# Designing a minibinder against a nucleotidyltransferase domain

The target was a nucleotidyltransferase domain-containing protein from Hyphomicrobiales. Its binding site comprised a helix bearing both nonpolar and charged side chains, an adjacent strand, and surrounding loops.

Target sequence: MSASKASTADLYAPPDDVAVNQAIEEYARAVREVYGPRVKGVYLFGSRARGDHTPASDADIAVVLDDGNWRNWTEIKRLTDIAYDLLVETGADVEAWPVRVSEWKDPACHQNPDLVRRMQRDQRPVGSQDG

The starting design was a 77-residue helical minibinder that met this site mainly through its first two helices.

Starting sequence: MDDFDIYEFLFFQIIGYFDKYPEYAKENKNPKKIKRVIHIIREKILKLREMIRNIDDDEIKEILEILFILVEELMNQ

Structure prediction before any mutation:
Amino acid sequence: MSASKASTADLYAPPDDVAVNQAIEEYARAVREVYGPRVKGVYLFGSRARGDHTPASDADIAVVLDDGNWRNWTEIKRLTDIAYDLLVETGADVEAWPVRVSEWKDPACHQNPDLVRRMQRDQRPVGSQDG
Amino acid sequence: MDDFDIYEFLFFQIIGYFDKYPEYAKENKNPKKIKRVIHIIREKILKLREMIRNIDDDEIKEILEILFILVEELMNQ
Repeated sequence: MSASKASTADLYAPPDDVAVNQAIEEYARAVREVYGPRVKGVYLFGSRARGDHTPASDADIAVVLDDGNWRNWTEIKRLTDIAYDLLVETGADVEAWPVRVSEWKDPACHQNPDLVRRMQRDQRPVGSQDG
Repeated sequence: MDDFDIYEFLFFQIIGYFDKYPEYAKENKNPKKIKRVIHIIREKILKLREMIRNIDDDEIKEILEILFILVEELMNQ
């Protein structure tokens, strides 16, 4: 039974893995459009990068940005606005984490070093390739 | 304390979604998308409530409870 869906199930059902992967690529593209050359890398990490996710798992994205005029609120707001638009358009739940490039290079400088180390251990590059 | 950035990030993400929701809901472009958005906001609130259960910050807990009540009302429309 491939096509029979109740309308309630459709309202809450997460997208399938193909749709989530397409959304992740679109997220990376949108981030690069907003930030331009400040983007030093966009990486999938967490359960979807490791392949041990469930259909309901969010997609964890590290957005590595040039240190520049960094303000936590500004960067979180911008990344969240992009994620909200994507959620509306695709149903995919992207959780994007801004990381200063200096802290990516030296996780001990980050307020949560273990998080950055997990990002790096899991990481899979997404979106346009620069290297 | 060592989870400070994580729960702060999630709290601000929830606030950001609520900031955008009223304009989206007024336009009412797609009921299916609206319900999906509400569901995700609810799940993020529940995740954060569990994360901060042992953090001594009554103000963030109070705000989160108010947001949860609002989300529950939106789910029941």

All structures and binding changes came from computational prediction, and none was measured. Each trial made one or more replacements in the incumbent, the best binder found up to that point.

## Trial 1

Changing isoleucine 6 to valine, in the first helix, was predicted to leave binding about the same. Although shorter by a carbon, valine still rested against target Trp97 and Asn112, suggesting that the extra carbon contributed little. The starting design remained the incumbent.

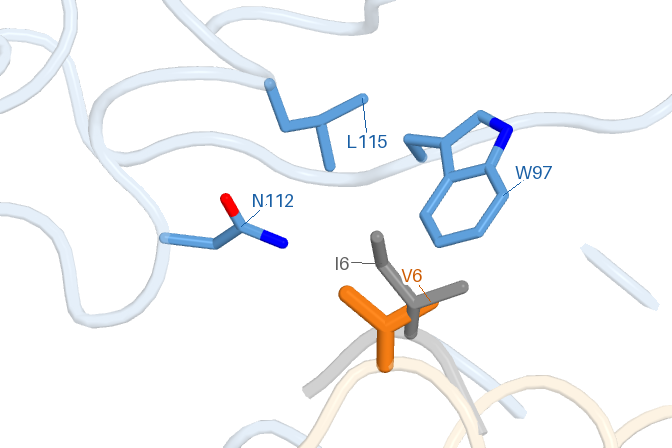
Isoleucine 6 to valine, with the old side chain gray, the new one orange, and target Trp97, Asn112 and Leu115 blue. Each close-up shows one of several predicted models, with close polar atoms joined by dashes; the text goes by what most predictions agree on, which may be fewer bonds.

## Trial 2

A variant combining phenylalanine 4 to tryptophan, phenylalanine 9 to methionine and lysine 20 to arginine was predicted to bind better. In the binder's opening loop, Trp4 found no consistent partner. In its first helix, flexible Met9 retained target Ile76 and Trp97 while exchanging Ala96 and Pro98 for Glu95.

Farther along that helix, Arg20 preserved a salt bridge to target Asp85, added one to Asp81, and made backbone-mediated hydrogen bonds with Asp81 and Tyr84. Arginine's broad charged group suits neighboring carboxylates, but no replacement could be credited individually. All three were carried forward.

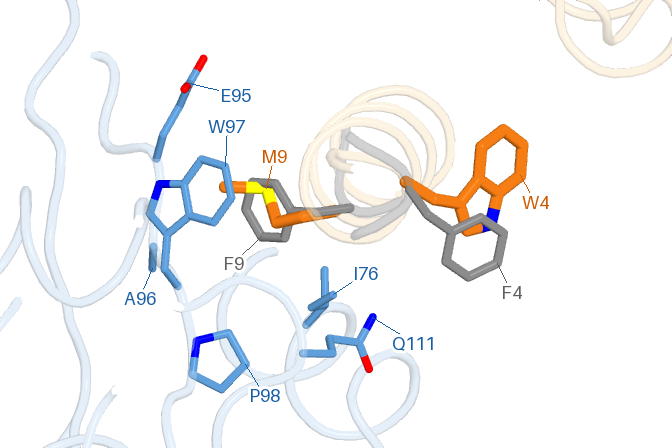
Phenylalanine 9 to methionine and phenylalanine 4 to tryptophan, with target Ile76, Glu95, Trp97 and Gln111.

## Trial 3

Lysine 35 to methionine, in the second helix, was computed to be neutral. Methionine settled against target Tyr12, which lysine had only grazed, but the closer contact brought no evident benefit and was not adopted.

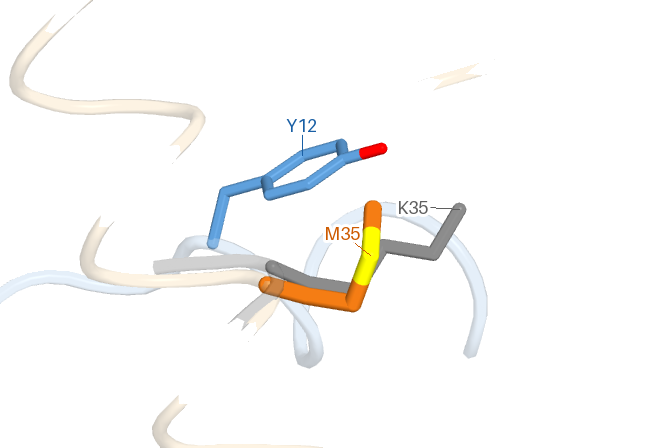
Lysine 35 to methionine beside target Tyr12.

## Trial 4

Together, tyrosine 17 to asparagine and histidine 39 to methionine were computed to be strongly unfavorable. The first-helix tyrosine had stretched across target Thr80, Ala83, Tyr84 and Leu87, whereas the small, polar asparagine reached only Tyr84. In the second helix, methionine lost histidine's contact with target Tyr12. Removing either ring could have weakened the packing, and the incumbent kept both.

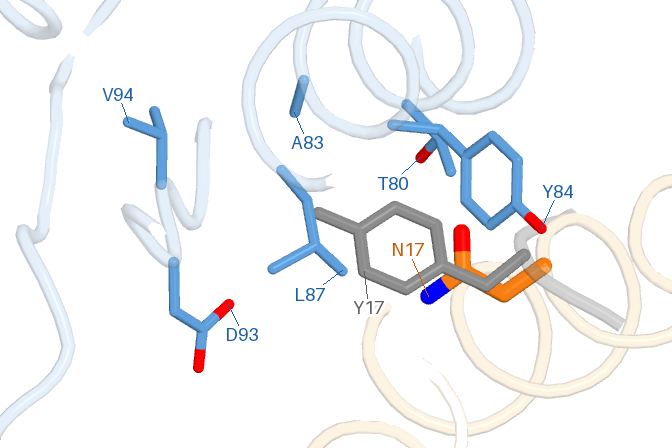
Tyrosine 17 to asparagine, with target Thr80, Ala83, Tyr84 and Leu87.

## Trial 5

With arginine 36 to lysine, in the second helix, the design was predicted to bind worse. Arginine had hydrogen-bonded to the backbone of target Tyr12 and Gly91 and leaned on Pro14. Lysine carried the same charge but only brushed these loops, suggesting that arginine's reach and hydrogen-bonding geometry mattered more than charge alone. Arginine stayed.

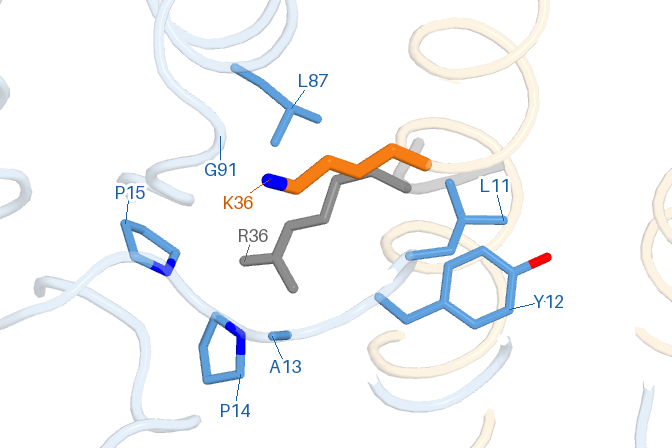
Arginine 36 to lysine among target Tyr12, Pro14 and Gly91.

## Trial 6

Proline 22 to leucine was computed to be favorable and joined the incumbent. Neither residue made lasting contact with the target. Proline lacks the amide hydrogen needed for regular helical bonding, so its removal may have let the first helix settle differently. Consistent with that idea, binder Glu8 and Phe12 gained contacts with target Asn72, and binder Ile15 with target Trp73, although some contacts at binder Tyr17 and Arg20 disappeared.

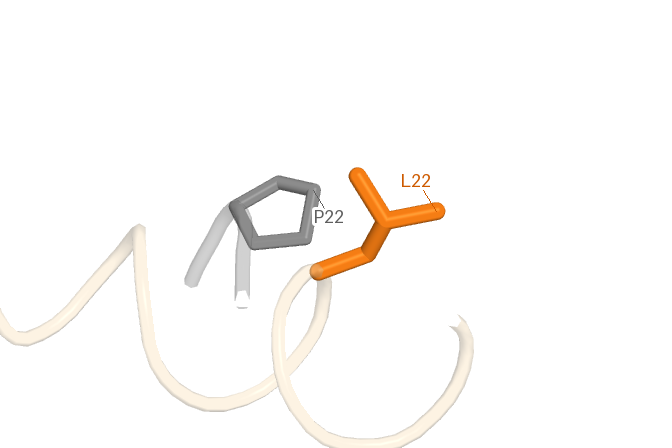
Proline 22 to leucine, with no target residue near enough to be drawn.

## Trial 7

Predicted binding changed little with glutamate 8 to lysine, arginine 20 to lysine and arginine 36 to tyrosine. In the first helix, binder Lys8 lost the hydrogen bond to target Asn72, while binder Lys20 preserved the salt bridge to target Asp85. Binder Tyr36 lay against target Tyr12 and Leu87 and still hydrogen-bonded to the Gly91 backbone, perhaps doing enough of arginine's work to be tolerated. The incumbent stood.

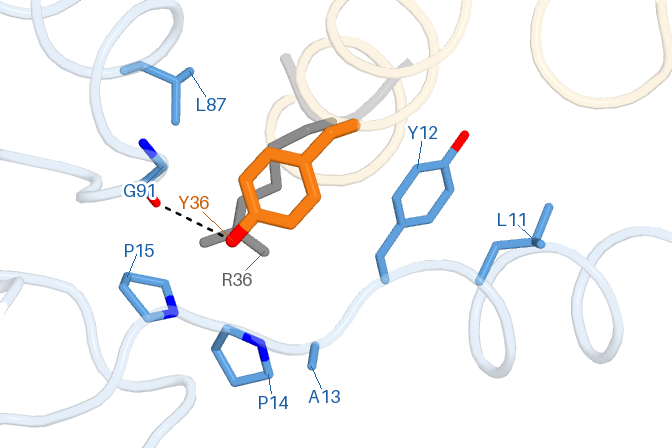
Arginine 36 to tyrosine, with target Tyr12, Pro14, Leu87 and Gly91.

## Trial 8

The design carrying glycine 16 to alanine and lysine 32 to proline was predicted to bind better. In the first helix, alanine nestled against target Trp73, Lys77 and Thr80, which glycine had scarcely reached. In the following loop, proline met target Glu89, whereas lysine had contacted Leu11.

Alanine may have filled a small gap and steadied the helix, and proline may have stiffened the loop. Their contributions were not separated, and both entered the incumbent.

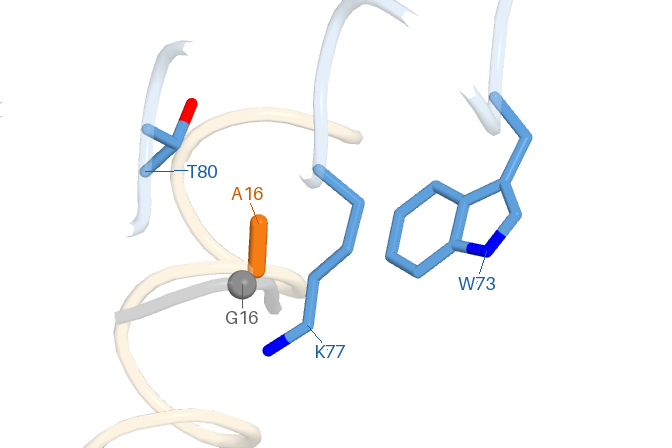
Glycine 16 to alanine beside target Trp73, Lys77 and Thr80.

## Trial 9

Methionine 1 to serine, glutamine 13 to methionine and isoleucine 40 to leucine were jointly computed to be neutral. The terminal serine had no regular partner. In the first helix, Met13 traded a hydrogen bond to the backbone of target Ala96 for packing against Glu95 and Trp97, possibly an even exchange. In the second, Leu40 preserved contact with target Leu87 and Asp93. None was retained.

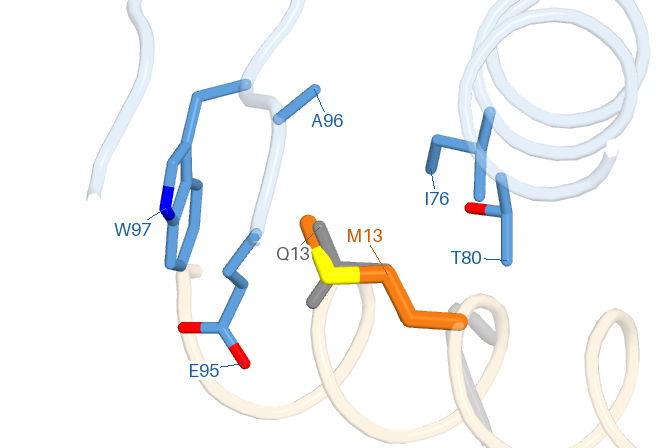
Glutamine 13 to methionine, with target Ile76, Glu95, Ala96 and Trp97.

## Trial 10

Combining aspartate 3 to phenylalanine, isoleucine 34 to leucine and valine 37 to leucine gave a design predicted to bind far worse. The opening loop lost its salt bridge to target Arg100, while binder position 34, in the second helix, had little contact to lose. Nearby, binder Val37 had fitted against target Tyr84, Leu87 and Val88, but leucine held only Tyr84. A shape mismatch at this nonpolar patch was a plausible cause, though not an isolated one. The set was discarded.

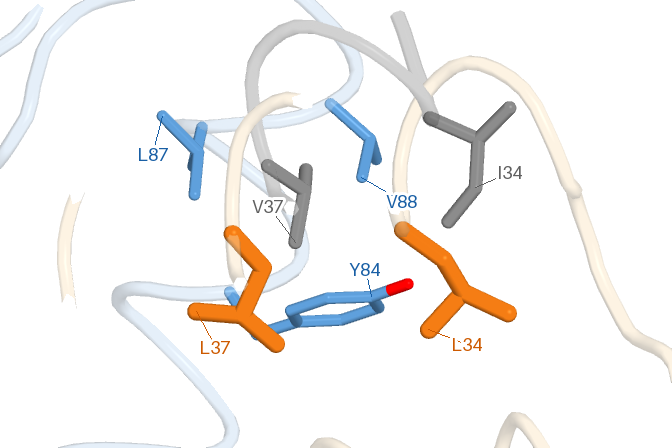
Valine 37 to leucine and isoleucine 34 to leucine, with target Tyr84, Leu87 and Val88.

## Trial 11

Alanine 16 to isoleucine was computed to be strongly unfavorable and was not kept. Isoleucine touched target Ile76 in addition to Trp73, Lys77 and Thr80, so more contact did not mean a better fit. Its branched bulk probably crowded a point where the binder and target helices approached closely.

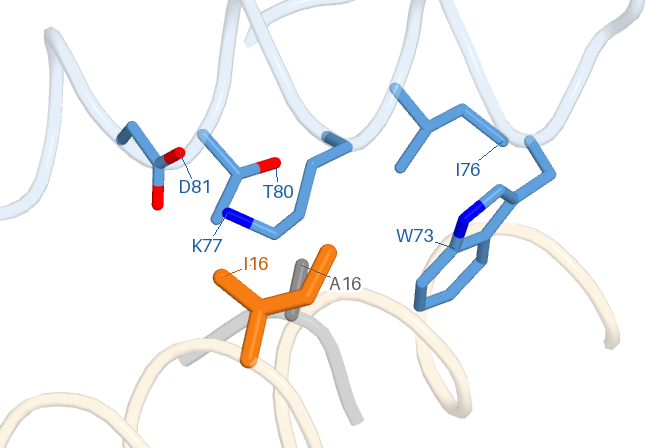
Alanine 16 to isoleucine among target Trp73, Ile76, Lys77 and Thr80.

## Trial 12

After aspartate 3 to asparagine, in the opening loop, the design was predicted to bind about as well as the incumbent, which stayed in place. Removing the charge ended both a salt bridge to target Arg100 and a potentially repulsive approach to Glu103, while a hydrogen bond to target Asn112 appeared. These effects may have offset one another.

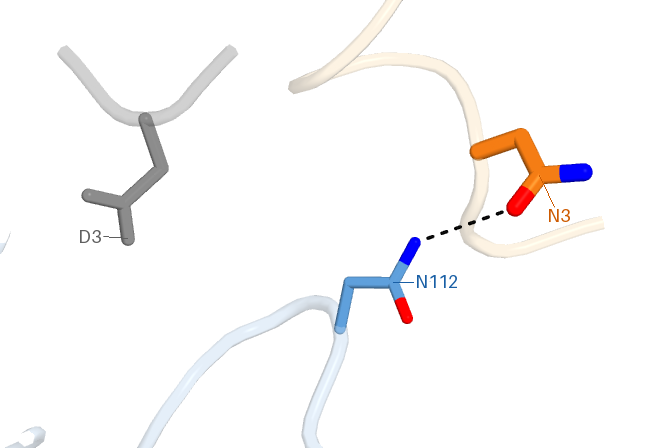
Aspartate 3 to asparagine near target Asn112, with the old binder superimposed on the new pose.

## Trial 13

The alanine 16 to valine variant was predicted to bind far worse. Valine retained target Trp73, Lys77 and Thr80 as neighbors, but contacts changed as far away as the binder's opening loop. Like isoleucine, valine branches next to the backbone and favors helices less than alanine does. Both results suggested a tight space poorly suited to branching, and alanine remained.

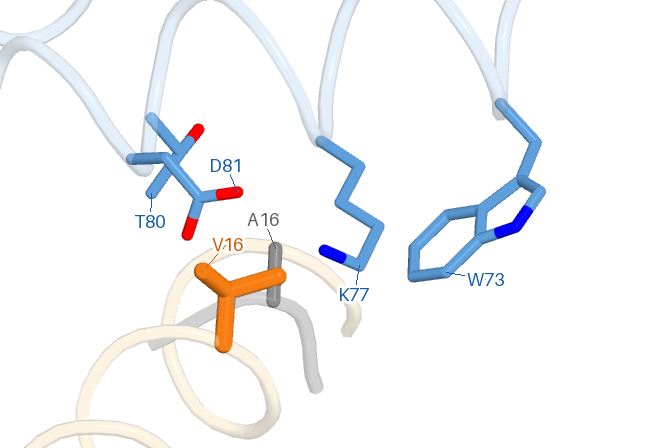
Alanine 16 to valine, with target Trp73, Lys77, Thr80 and Asp81.

## Trial 14

Arginine 36 to methionine and lysine 47 to isoleucine, both in the second helix, were computed to be unfavorable as a pair. Methionine lay against target Tyr12, Leu87 and Gly91 but could not donate arginine's hydrogen bonds to the target backbone. Binder Lys47 had only skimmed target Asp58, and isoleucine found no partner. The earlier lysine result pointed to position 36 as the likelier cause. Neither replacement was kept.

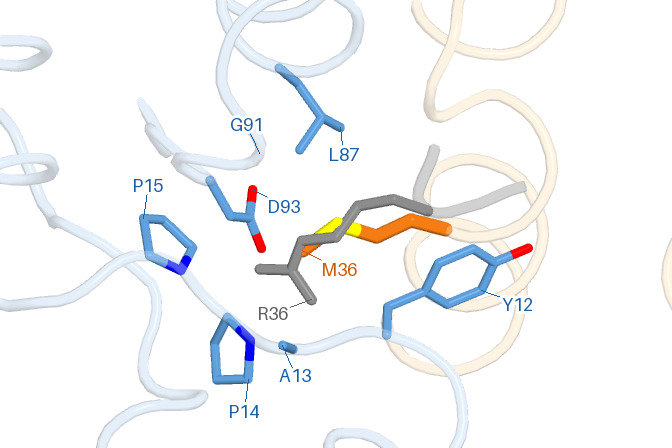
Arginine 36 to methionine, with target Tyr12, Pro14, Leu87 and Gly91.

## Trial 15

Methionine 1 to glutamine made no appreciable difference to predicted binding, leaving the incumbent unchanged. The terminal methionine had hardly reached target Arg100, and glutamine made no persistent contact. The salt bridge from binder Asp3 to target Arg100 also vanished, again suggesting that it was dispensable.

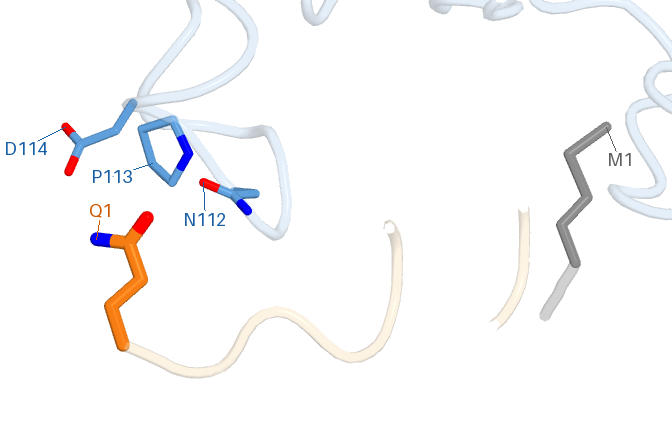
Methionine 1 to glutamine, with target Asn112, Pro113 and Asp114 and the old binder overlaid on the new pose.

## Trial 16

Changing lysine 33 to glutamate, in the loop before the second helix, was computed to be unfavorable. Lysine had run along target Val88, Glu89, Thr90 and Gly91, with a main-chain hydrogen bond to Val88. Glutamate kept only a glancing contact with Val88. Repulsion from target Glu89 and the partially negative end of the target helix may have displaced the loop. Lysine was retained.

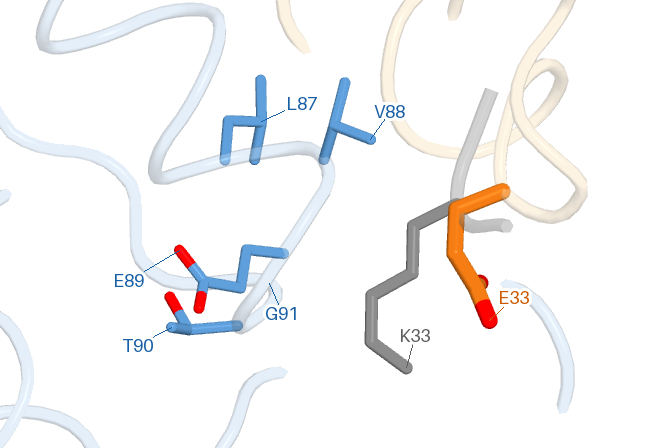
Lysine 33 to glutamate beside target Val88, Glu89, Thr90 and Gly91.

## Trial 17

With valine 37 to isoleucine, the design was predicted to bind worse, so the incumbent stood. Isoleucine maintained contact with target Tyr84 and Leu87 but lost Val88, as leucine had. This single replacement suggested that even one added carbon could disturb the fit of the second helix against the patch.

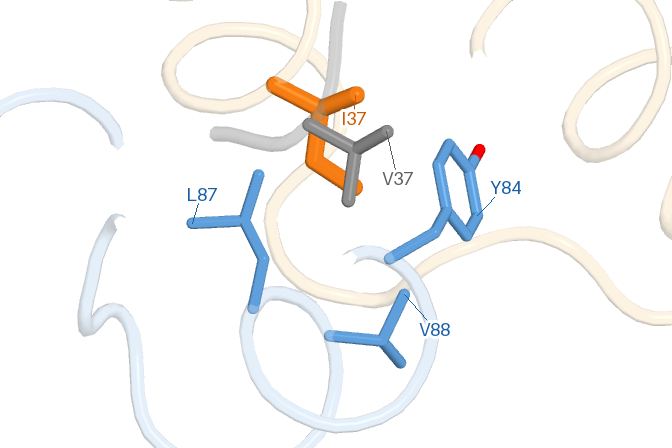
Valine 37 to isoleucine, with target Tyr84, Leu87 and Val88.

## Trial 18

Glutamine 13 to proline, isoleucine 15 to leucine and valine 37 to leucine were together computed to be strongly unfavorable. Proline gave up the contact with target Ile76 and the hydrogen bond to Ala96, and may have distorted the first helix. In that helix, Leu15 lost touch with target Trp73, while binder Leu37 again reached only target Tyr84. The binder also shifted on the target. Any of the replacements could have contributed, and none was adopted.

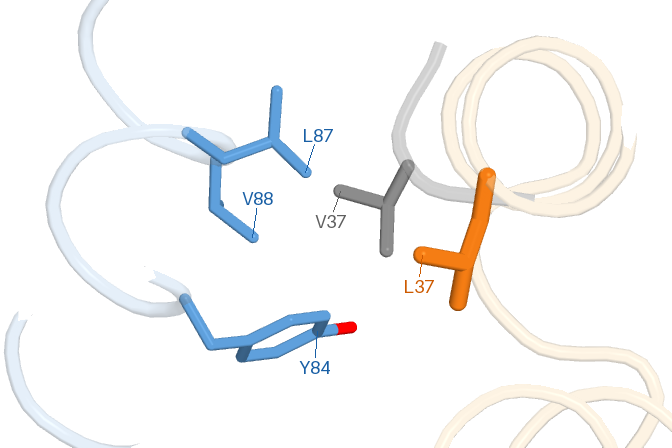
Valine 37 to leucine beside target Tyr84, Leu87 and Val88.

## The final design

The best design was the incumbent established in trial 8, which was predicted to bind far better than the start. It carried phenylalanine 4 to tryptophan, phenylalanine 9 to methionine, glycine 16 to alanine, lysine 20 to arginine, proline 22 to leucine and lysine 32 to proline.

Final sequence: MDDWDIYEMLFFQIIAYFDRYLEYAKENKNPPKIKRVIHIIREKILKLREMIRNIDDDEIKEILEILFILVEELMNQ

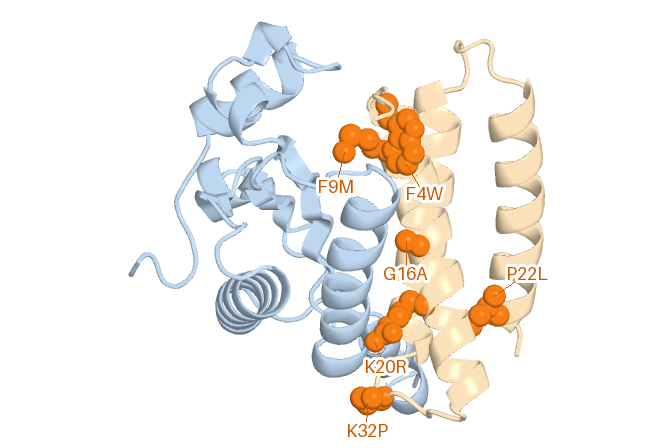
The final complex, with the target pale blue, the binder pale orange, and side chains differing from the start as orange spheres.

## What the target wanted from a binder

Along the target helix, the predictions favored closely matched shapes: alanine at binder position 16, valine at 37 and, on less direct evidence, a large aromatic at 17. A positive side chain at binder position 20 paired with target Asp85, whether lysine or arginine.

At the target's loops, they favored lysine over glutamate at binder position 33, and a side chain at 36 able to hydrogen-bond to the backbone of target Gly91. Away from the interface, they preferred helix-compatible leucine to proline at binder position 22. Binder positions 1, 3, 6 and 35 tolerated the single replacements tried.

The changes to avoid, according to the predictions, were branched side chains at binder position 16, added bulk at 37, negative charge at 33, and loss of hydrogen bonding from 36 to the target backbone.